Target: GOLD domain-containing protein from unclassified Flavihumibacter, possibly a single domain of it.

Target sequence: MKIPVLCAVILAGAASCLKTESLPPAERLYVPITITGVAPIPDAEVGDTVSTNISVQAPNLCYKLEGFDVRSSSLGVNQFEVQAIASVPNPQRADTTCPTGIYAKDSTFKFKVSTGGRYILRYYNNQQLYRADTFEVN

Starting minibinder sequence: GELVPFGFYFEDFGDDIPFPADATDEEIARFYAELARAKTRKEKRRVLRKYFPDYPFSEEEEEEQ

All structures and binding effects here are computed, and none has been tested by experiment.

## Variant 1: P5A, A36G

Binder loop residue Pro5 rests against target Ser72, and Ala36, in the binder's first helix, against target Tyr30. Introduced into the starting sequence, P5A and A36G produce a predicted gain in binding.

Ala5 now makes backbone hydrogen bonding with Ser72, and Gly36 with target Glu27 and Arg28. Alanine supplies the amide hydrogen that proline lacks, and glycine may let the backbones approach more closely. Either could account for the gain, and both enter the parent sequence.

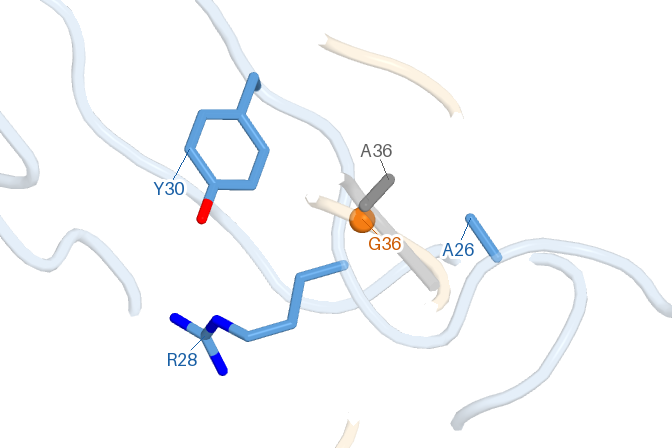
A36G near target Ala26, Arg28 and Tyr30, with the old side chain gray, the new one orange and target residues blue. Throughout, dashed lines are the polar contacts of just the one model drawn; the text follows the consensus of the predictions, so the two can differ.

## Variant 2: F8V, I28Q

Phe8, on the binder's first strand, lies across target residues Glu66 to Asp69 and Ile85. Ile28, in the first helix, contacts target Arg71. With F8V and I28Q, the binder ends up binding worse in the model.

Val8 only grazes target Phe68, while Gln28 hydrogen-bonds to Arg71. Valine is probably too small to cover this surface, though I28Q may share responsibility. Neither is kept.

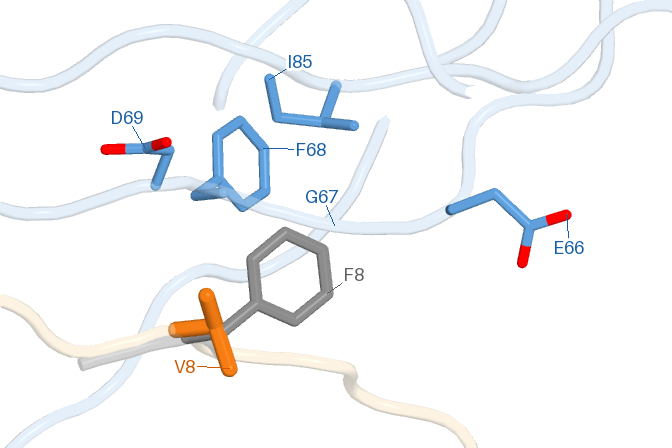
F8V beside target Glu66, Gly67, Phe68, Asp69 and Ile85.

## Variant 3: F6H, D15E

Phe6, on the binder's first strand, leans on target Asp69 and Arg71. Asp15, on the second, forms a salt bridge with target Lys110. Predicted engagement of the target by the F6H/D15E variant wanes sharply.

His6 hydrogen-bonds to Asp69 and Arg71, Glu15 finds no stable partner, and binder Ile28 leaves Arg71. With contacts both gained and lost, the size of the drop is unexplained. The parent sequence stands.

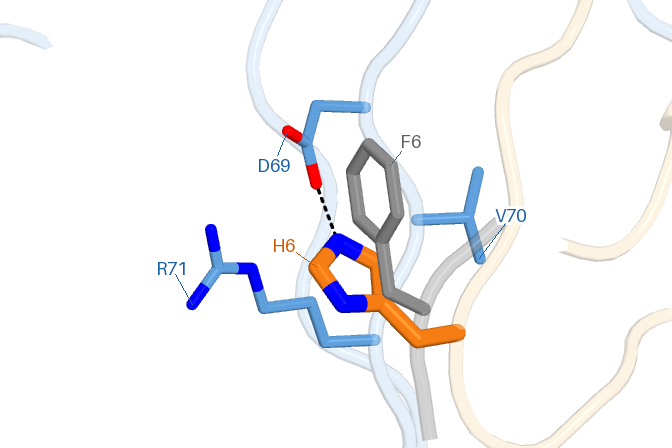
F6H beside target Asp69, Val70 and Arg71.

## Variant 4: D15L, Y32E

Binder Asp15 pairs with target Lys110. Tyr32, in the first helix, touches target Tyr30 and Ile85 and hydrogen-bonds to Asp69. For the D15L/Y32E variant, predicted affinity falls far below that of the parent sequence.

No reliable bound arrangement emerges. Glutamate would remove aromatic packing and put a negative charge near Asp69, a plausible cause that cannot be separated from D15L. Both are discarded.

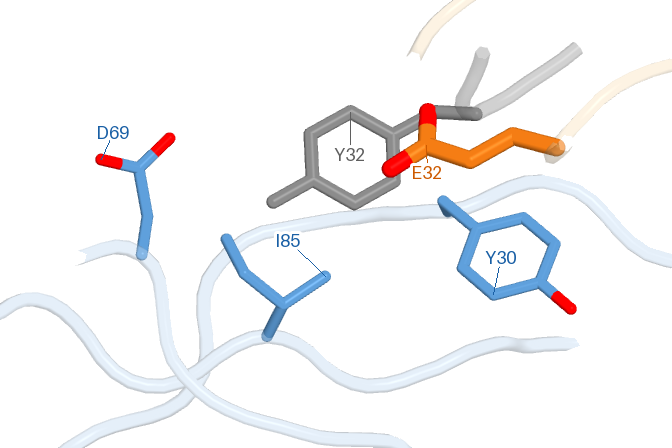
Y32E near target Tyr30, Asp69 and Ile85.

## Variant 5: G36H, R37Y

In the binder's first helix, Gly36 bonds to the backbone of target Glu27 and Arg28, and Arg37 lies against target Leu23 and Ala26. With G36H and R37Y, computed binding comes out much weaker than for the parent sequence.

The model cannot place this binder with confidence. Bulky rings may prevent the close backbone approach that glycine allows, and neither replacement is retained.

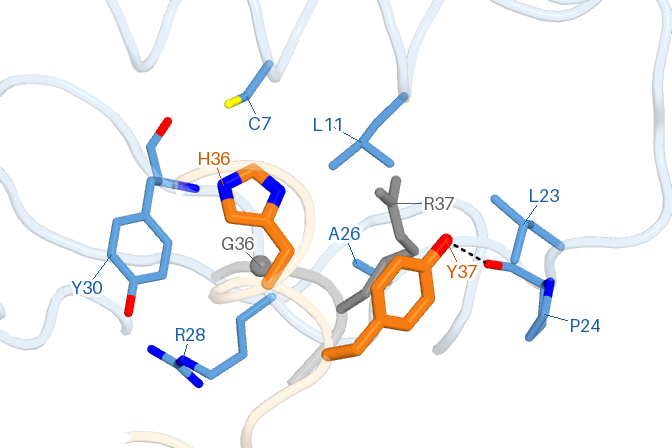
G36H and R37Y with target residues including Leu23, Pro24, Ala26, Arg28 and Tyr30.

## Variant 6: F13L, D16Y

Binder loop residue Phe13 has no lasting target contact, and Asp16, on the second strand, hydrogen-bonds to target Thr49. Together, F13L and D16Y improve predicted binding.

Tyr16 settles on target Val70 and Phe111, while Leu13 still has no steady partner. The binder's N-terminal residues also reach target Phe80, Lys112 and Ser114. Covering a hydrophobic patch with a ring is the likeliest benefit, although D16Y is not tested alone. The gain comes despite loss of the salt bridge from binder Asp15 to target Lys110. Both replacements join the parent sequence.

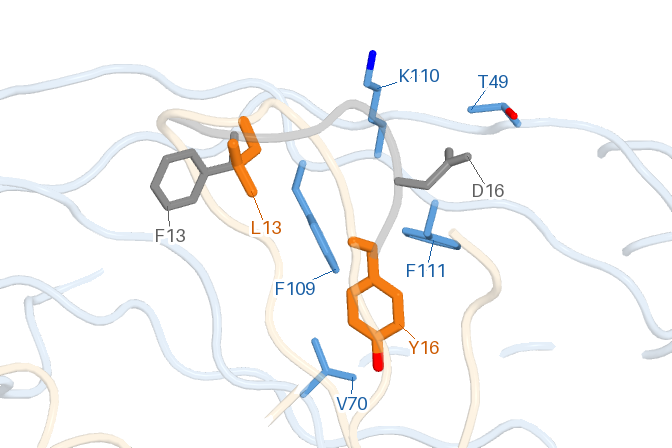
D16Y and F13L with target Thr49, Val70, Phe109, Lys110 and Phe111.

## Variant 7: G1D, F8L

Binder Gly1 makes backbone hydrogen bonding with target Lys112, and Phe8 covers target Glu66 to Asp69 and Ile85. Introduced into the parent sequence, G1D and F8L produce a large predicted loss in binding.

Asp1 gives up the backbone bond and just brushes target Ser114. Leu8 reaches only Phe68 and Asp69, suggesting that a branched chain cannot match the flat ring's coverage. Either change could be costly, and both are dropped.

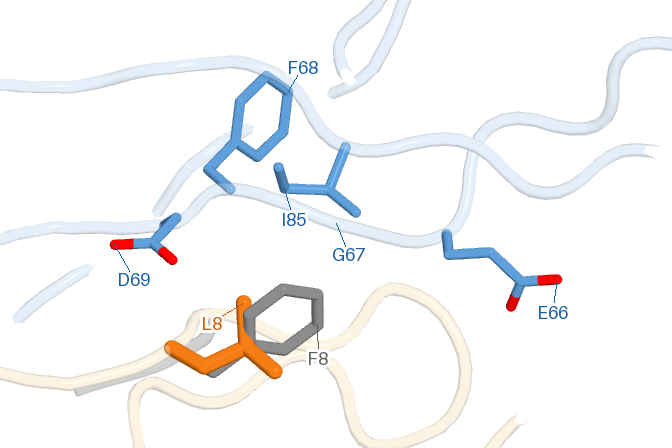
F8L beside target Glu66, Gly67, Phe68, Asp69 and Ile85.

## Variant 8: Y9W, E11L

Tyr9, on the binder's first strand, pairs with the backbone of target Phe68 and contacts Thr108, Phe109 and Lys110. Loop residue Glu11 touches target Glu66 and Lys105 and hydrogen-bonds to Ser107. As for Y9W with E11L, the binder is predicted to bind far worse.

Trp9 preserves tyrosine's contacts. Leu11 keeps a backbone bond to Glu66 and meets target Leu65, but loses Lys105 and Ser107. Binder Tyr16 also leaves target Phe111, and Ile28 leaves Arg71. Lost polar contacts or displacement by the larger ring could be responsible. Neither replacement is kept.

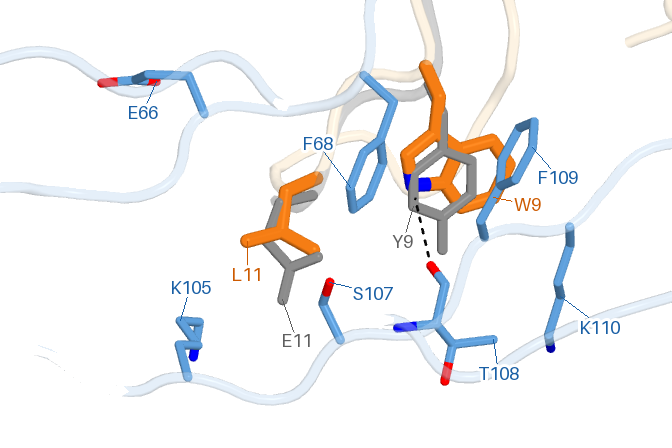
Y9W and E11L with target Glu66, Phe68, Lys105 and Ser107 to Lys110.

## Variant 9: A5Y, F8W

Binder Ala5 bonds to the backbone of target Ser72, and Phe8 spans target Glu66 to Asp69 and Ile85. Modeled engagement by the A5Y/F8W variant drops steeply.

Both rings add local contacts, Tyr5 with Ser72 and Trp8 with target Tyr30. However, binder Leu3, Tyr16 and Ile28 lose target Tyr119, Phe111 and Arg71, respectively. The extra bulk may shift the binder enough to spoil packing elsewhere. The parent sequence is unchanged.

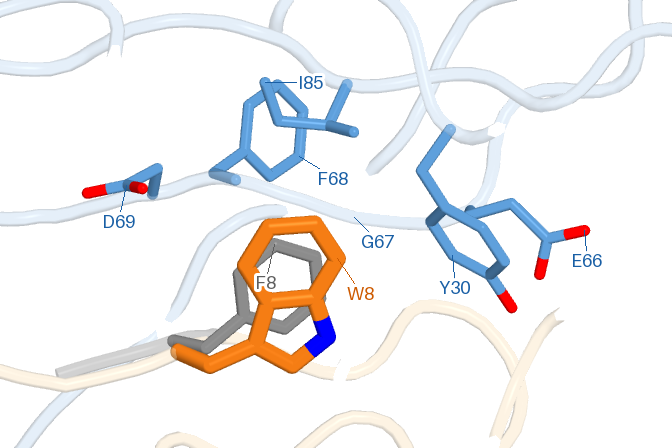
F8W beside target Tyr30, Glu66 to Asp69 and Ile85.

## Variant 10: F6K

In the current parent sequence, binder Phe6 rests on target Arg71. For the F6K variant, predicted affinity rises.

Lys6 only skims target Val70 and Arg71, and no new contact explains the gain. This single replacement does indicate that position 6 needs no aromatic ring. F6K is carried forward.

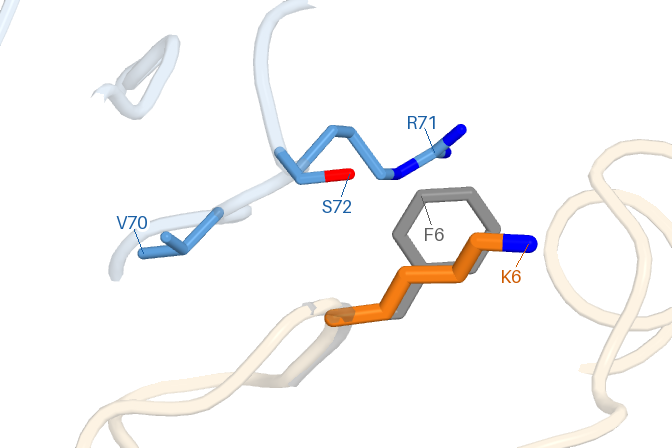
F6K beside target Val70, Arg71 and Ser72.

## Variant 11: K42R

Lys42, in the binder's second helix, makes no persistent target contact. With K42R, predicted binding comes out about equal to that of the parent sequence.

Arg42 likewise has no partner, as suits a charge-preserving swap away from the interface. Binder Glu2 loses its hydrogen bond to target Ser114 at no evident cost. Lys42 stays.

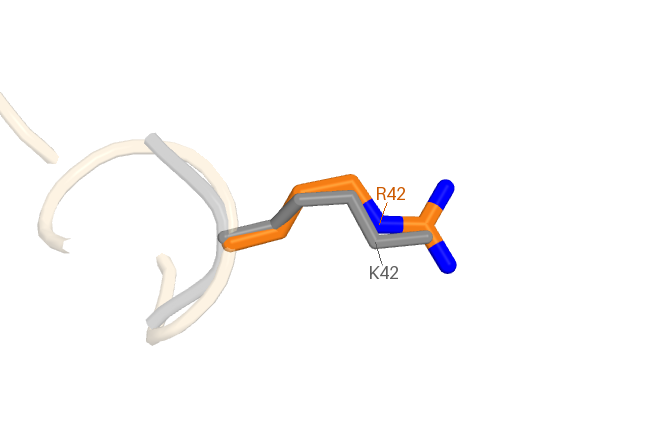
K42R, with no target residue near enough to be drawn.

## Variant 12: A5Q, F10Y

Binder Ala5 pairs with the backbone of target Ser72, and Phe10, on the first strand, lightly touches target Glu66. A5Q with F10Y has little effect on predicted binding.

Gln5 and Tyr10 reproduce those contacts, consistent with position 5 working mainly through its backbone. Elsewhere salt bridges are exchanged, with binder Glu11 losing target Lys105 and binder Asp12 gaining target Lys64. Neither replacement is adopted.

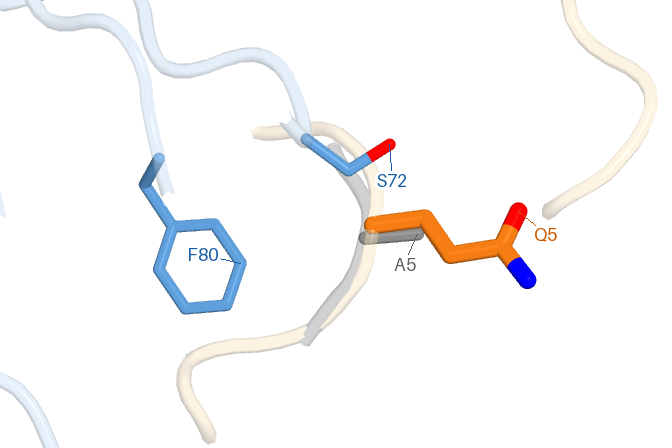
A5Q near target Ser72 and Phe80.

## Variant 13: K44R

Lys44, in the binder's second helix, forms a salt bridge with target Glu66. Introduced into the parent sequence, K44R produces essentially no net change in computed binding.

Arg44 lacks the bridge and makes only glancing contact with target Tyr30, so this ion pair appears to contribute little. Lys44 remains.

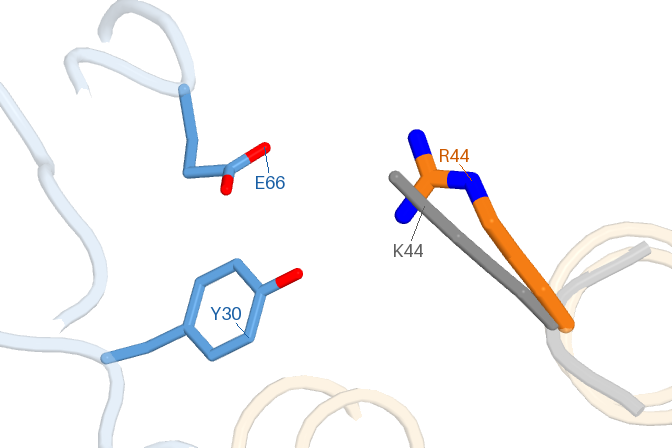
K44R near target Tyr30 and Glu66.

## Variant 14: Y16Q, D25I

Binder Tyr16 covers target Val70 and Phe111, and Asp25, in the first helix, forms a salt bridge with target Arg71. With Y16Q and D25I, the binder ends up binding much worse in the model.

Gln16 keeps Val70 but loses Phe111, and Ile25 scarcely reaches Arg71. Binder Ile28 also leaves Arg71, and Leu3 loses its backbone bond to target Lys112. Removing the ring and the charge may both matter. Both replacements are set aside.

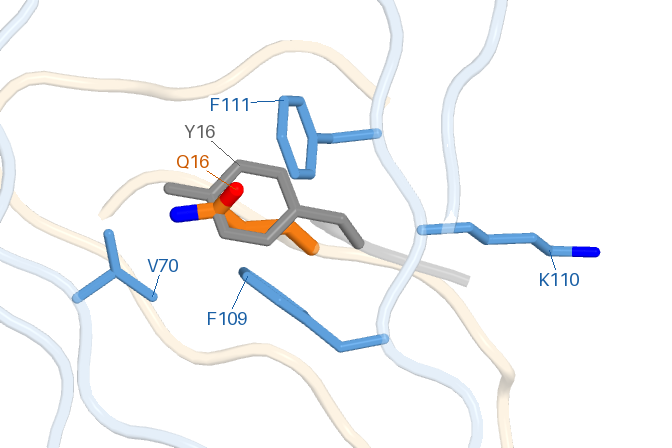
Y16Q beside target Val70, Phe109, Lys110 and Phe111.

## Variant 15: Y9E, K44I

Binder Tyr9 contacts target Phe68 and Thr108 to Lys110, while Lys44 pairs with target Glu66. Predicted engagement by the Y9E/K44I variant wanes greatly.

The model finds no dependable binding mode. Since the Lys44 bridge seemed dispensable in variant 13, suspicion falls on placing a charge among the target's aromatic rings at position 9, though K44I is not excluded. Neither is kept.

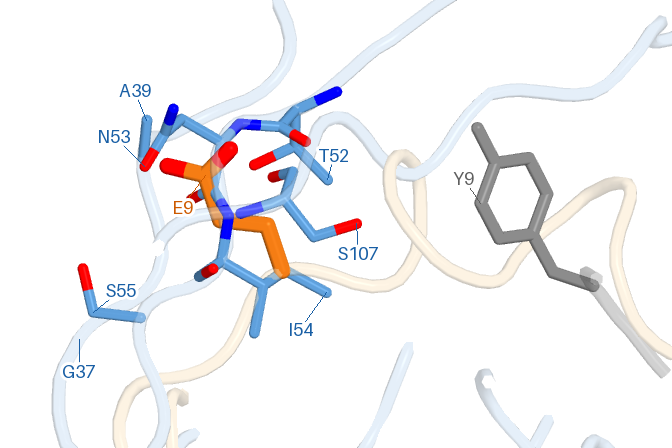
Y9E, with the variant overlaid on the earlier design's pose, near target residues including Thr52, Asn53, Ile54, Ser55 and Ser107.

## Variant 16: E27Q

Glu27 of the binder's first helix has no steady target partner. For the E27Q variant, predicted affinity stays about level.

Gln27 has none either, so the charge here seems unimportant to the interface. The parent sequence keeps Glu27.

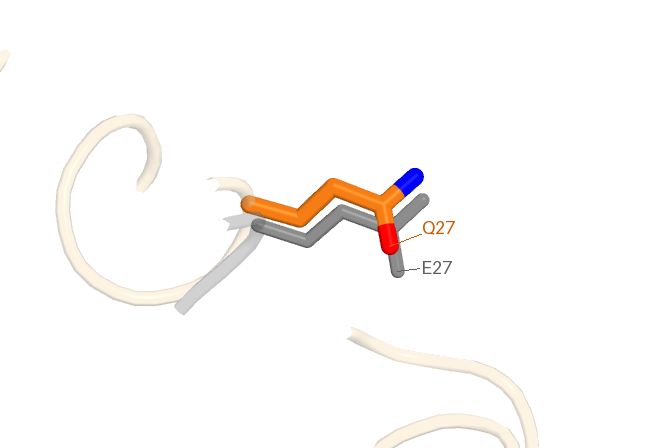
E27Q, with no target residue close enough to appear.

## Variant 17: K44R, L48Q

In the binder's second helix, Lys44 pairs with target Glu66, and Leu48 makes no lasting target contact. With K44R and L48Q, computed binding comes out roughly equal to that of the parent sequence.

This time Arg44 holds the Glu66 bridge and hydrogen-bonds to target Tyr30. Gln48 gains no partner, and binder Glu11 loses its bridge to target Lys105. Arginine fares similarly with or without Glu66, again suggesting a minor role for this pairing. Neither replacement is adopted.

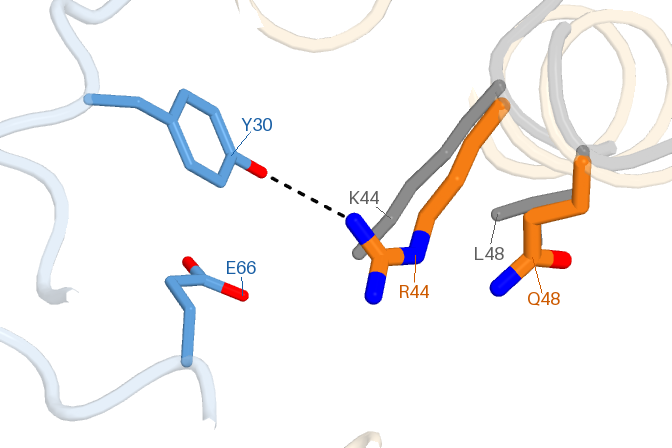
K44R and L48Q with target Tyr30 and Glu66.

## Variant 18: R37P

Arg37, in the binder's first helix, lies against target Ala26. R37P weakens predicted binding.

Pro37 touches target Pro24 as well as Ala26, so lost packing does not explain the decline. Proline lacks an amide hydrogen and may strain the helix beside Gly36. Arg37 is retained.

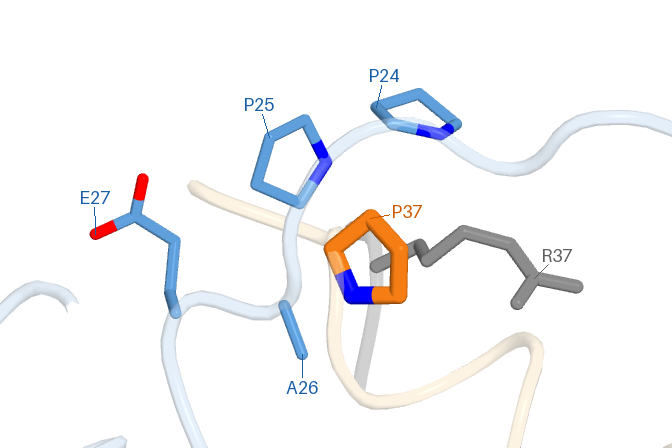
R37P beside target Pro24, Pro25, Ala26 and Glu27.

## Final design and target preferences

The best design overall is variant 10, carrying P5A, F6K, F13L, D16Y and A36G. It is predicted to bind far better than the starting design, with a confidently modeled interface.

Final sequence: GELVAKGFYFEDLGDYIPFPADATDEEIARFYAELGRAKTRKEKRRVLRKYFPDYPFSEEEEEEQ

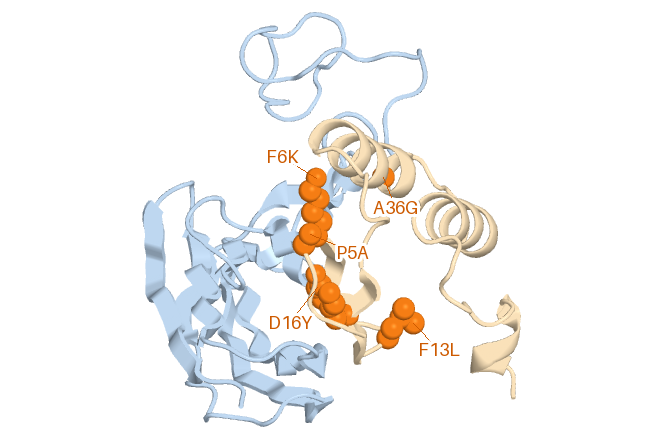
The final complex, with the target pale blue, the binder pale orange and side chains that differ from the start as orange spheres.

The predictions favor a binder that pairs its backbone with the target's strand, using binder positions 5, 7, 9 and 11 against target Ser72, Val70, Phe68 and Glu66. Alanine or glutamine serves at position 5, and lysine is preferred to phenylalanine at 6. The binder's N-terminus extends the interface, bonding to target Lys112 and placing Leu3 among target Phe80, Phe111 and Tyr119.

Aromatic side chains appear to carry much of the packing: binder Phe8 over target Glu66 to Asp69 and Ile85, Tyr9 against Phe68 and Phe109, Tyr16 on Val70 and Phe111, and Tyr32 on Tyr30 and Ile85. The favored design also has acidic Glu11 by target Lys105 and Ser107, Asp25 and Ile28 at target Arg71, and a minimal side chain at 36 for close backbone approach. Most of this evidence comes from paired replacements, so individual roles remain inferences.

The models disfavor proline at 37 and variants that shrink or enlarge the ring at 8, put acids at 9 or 32, remove the ring at 16, or crowd positions 36 and 37. Conservative replacements at binder positions 27, 42 and 44 are predicted to make little difference.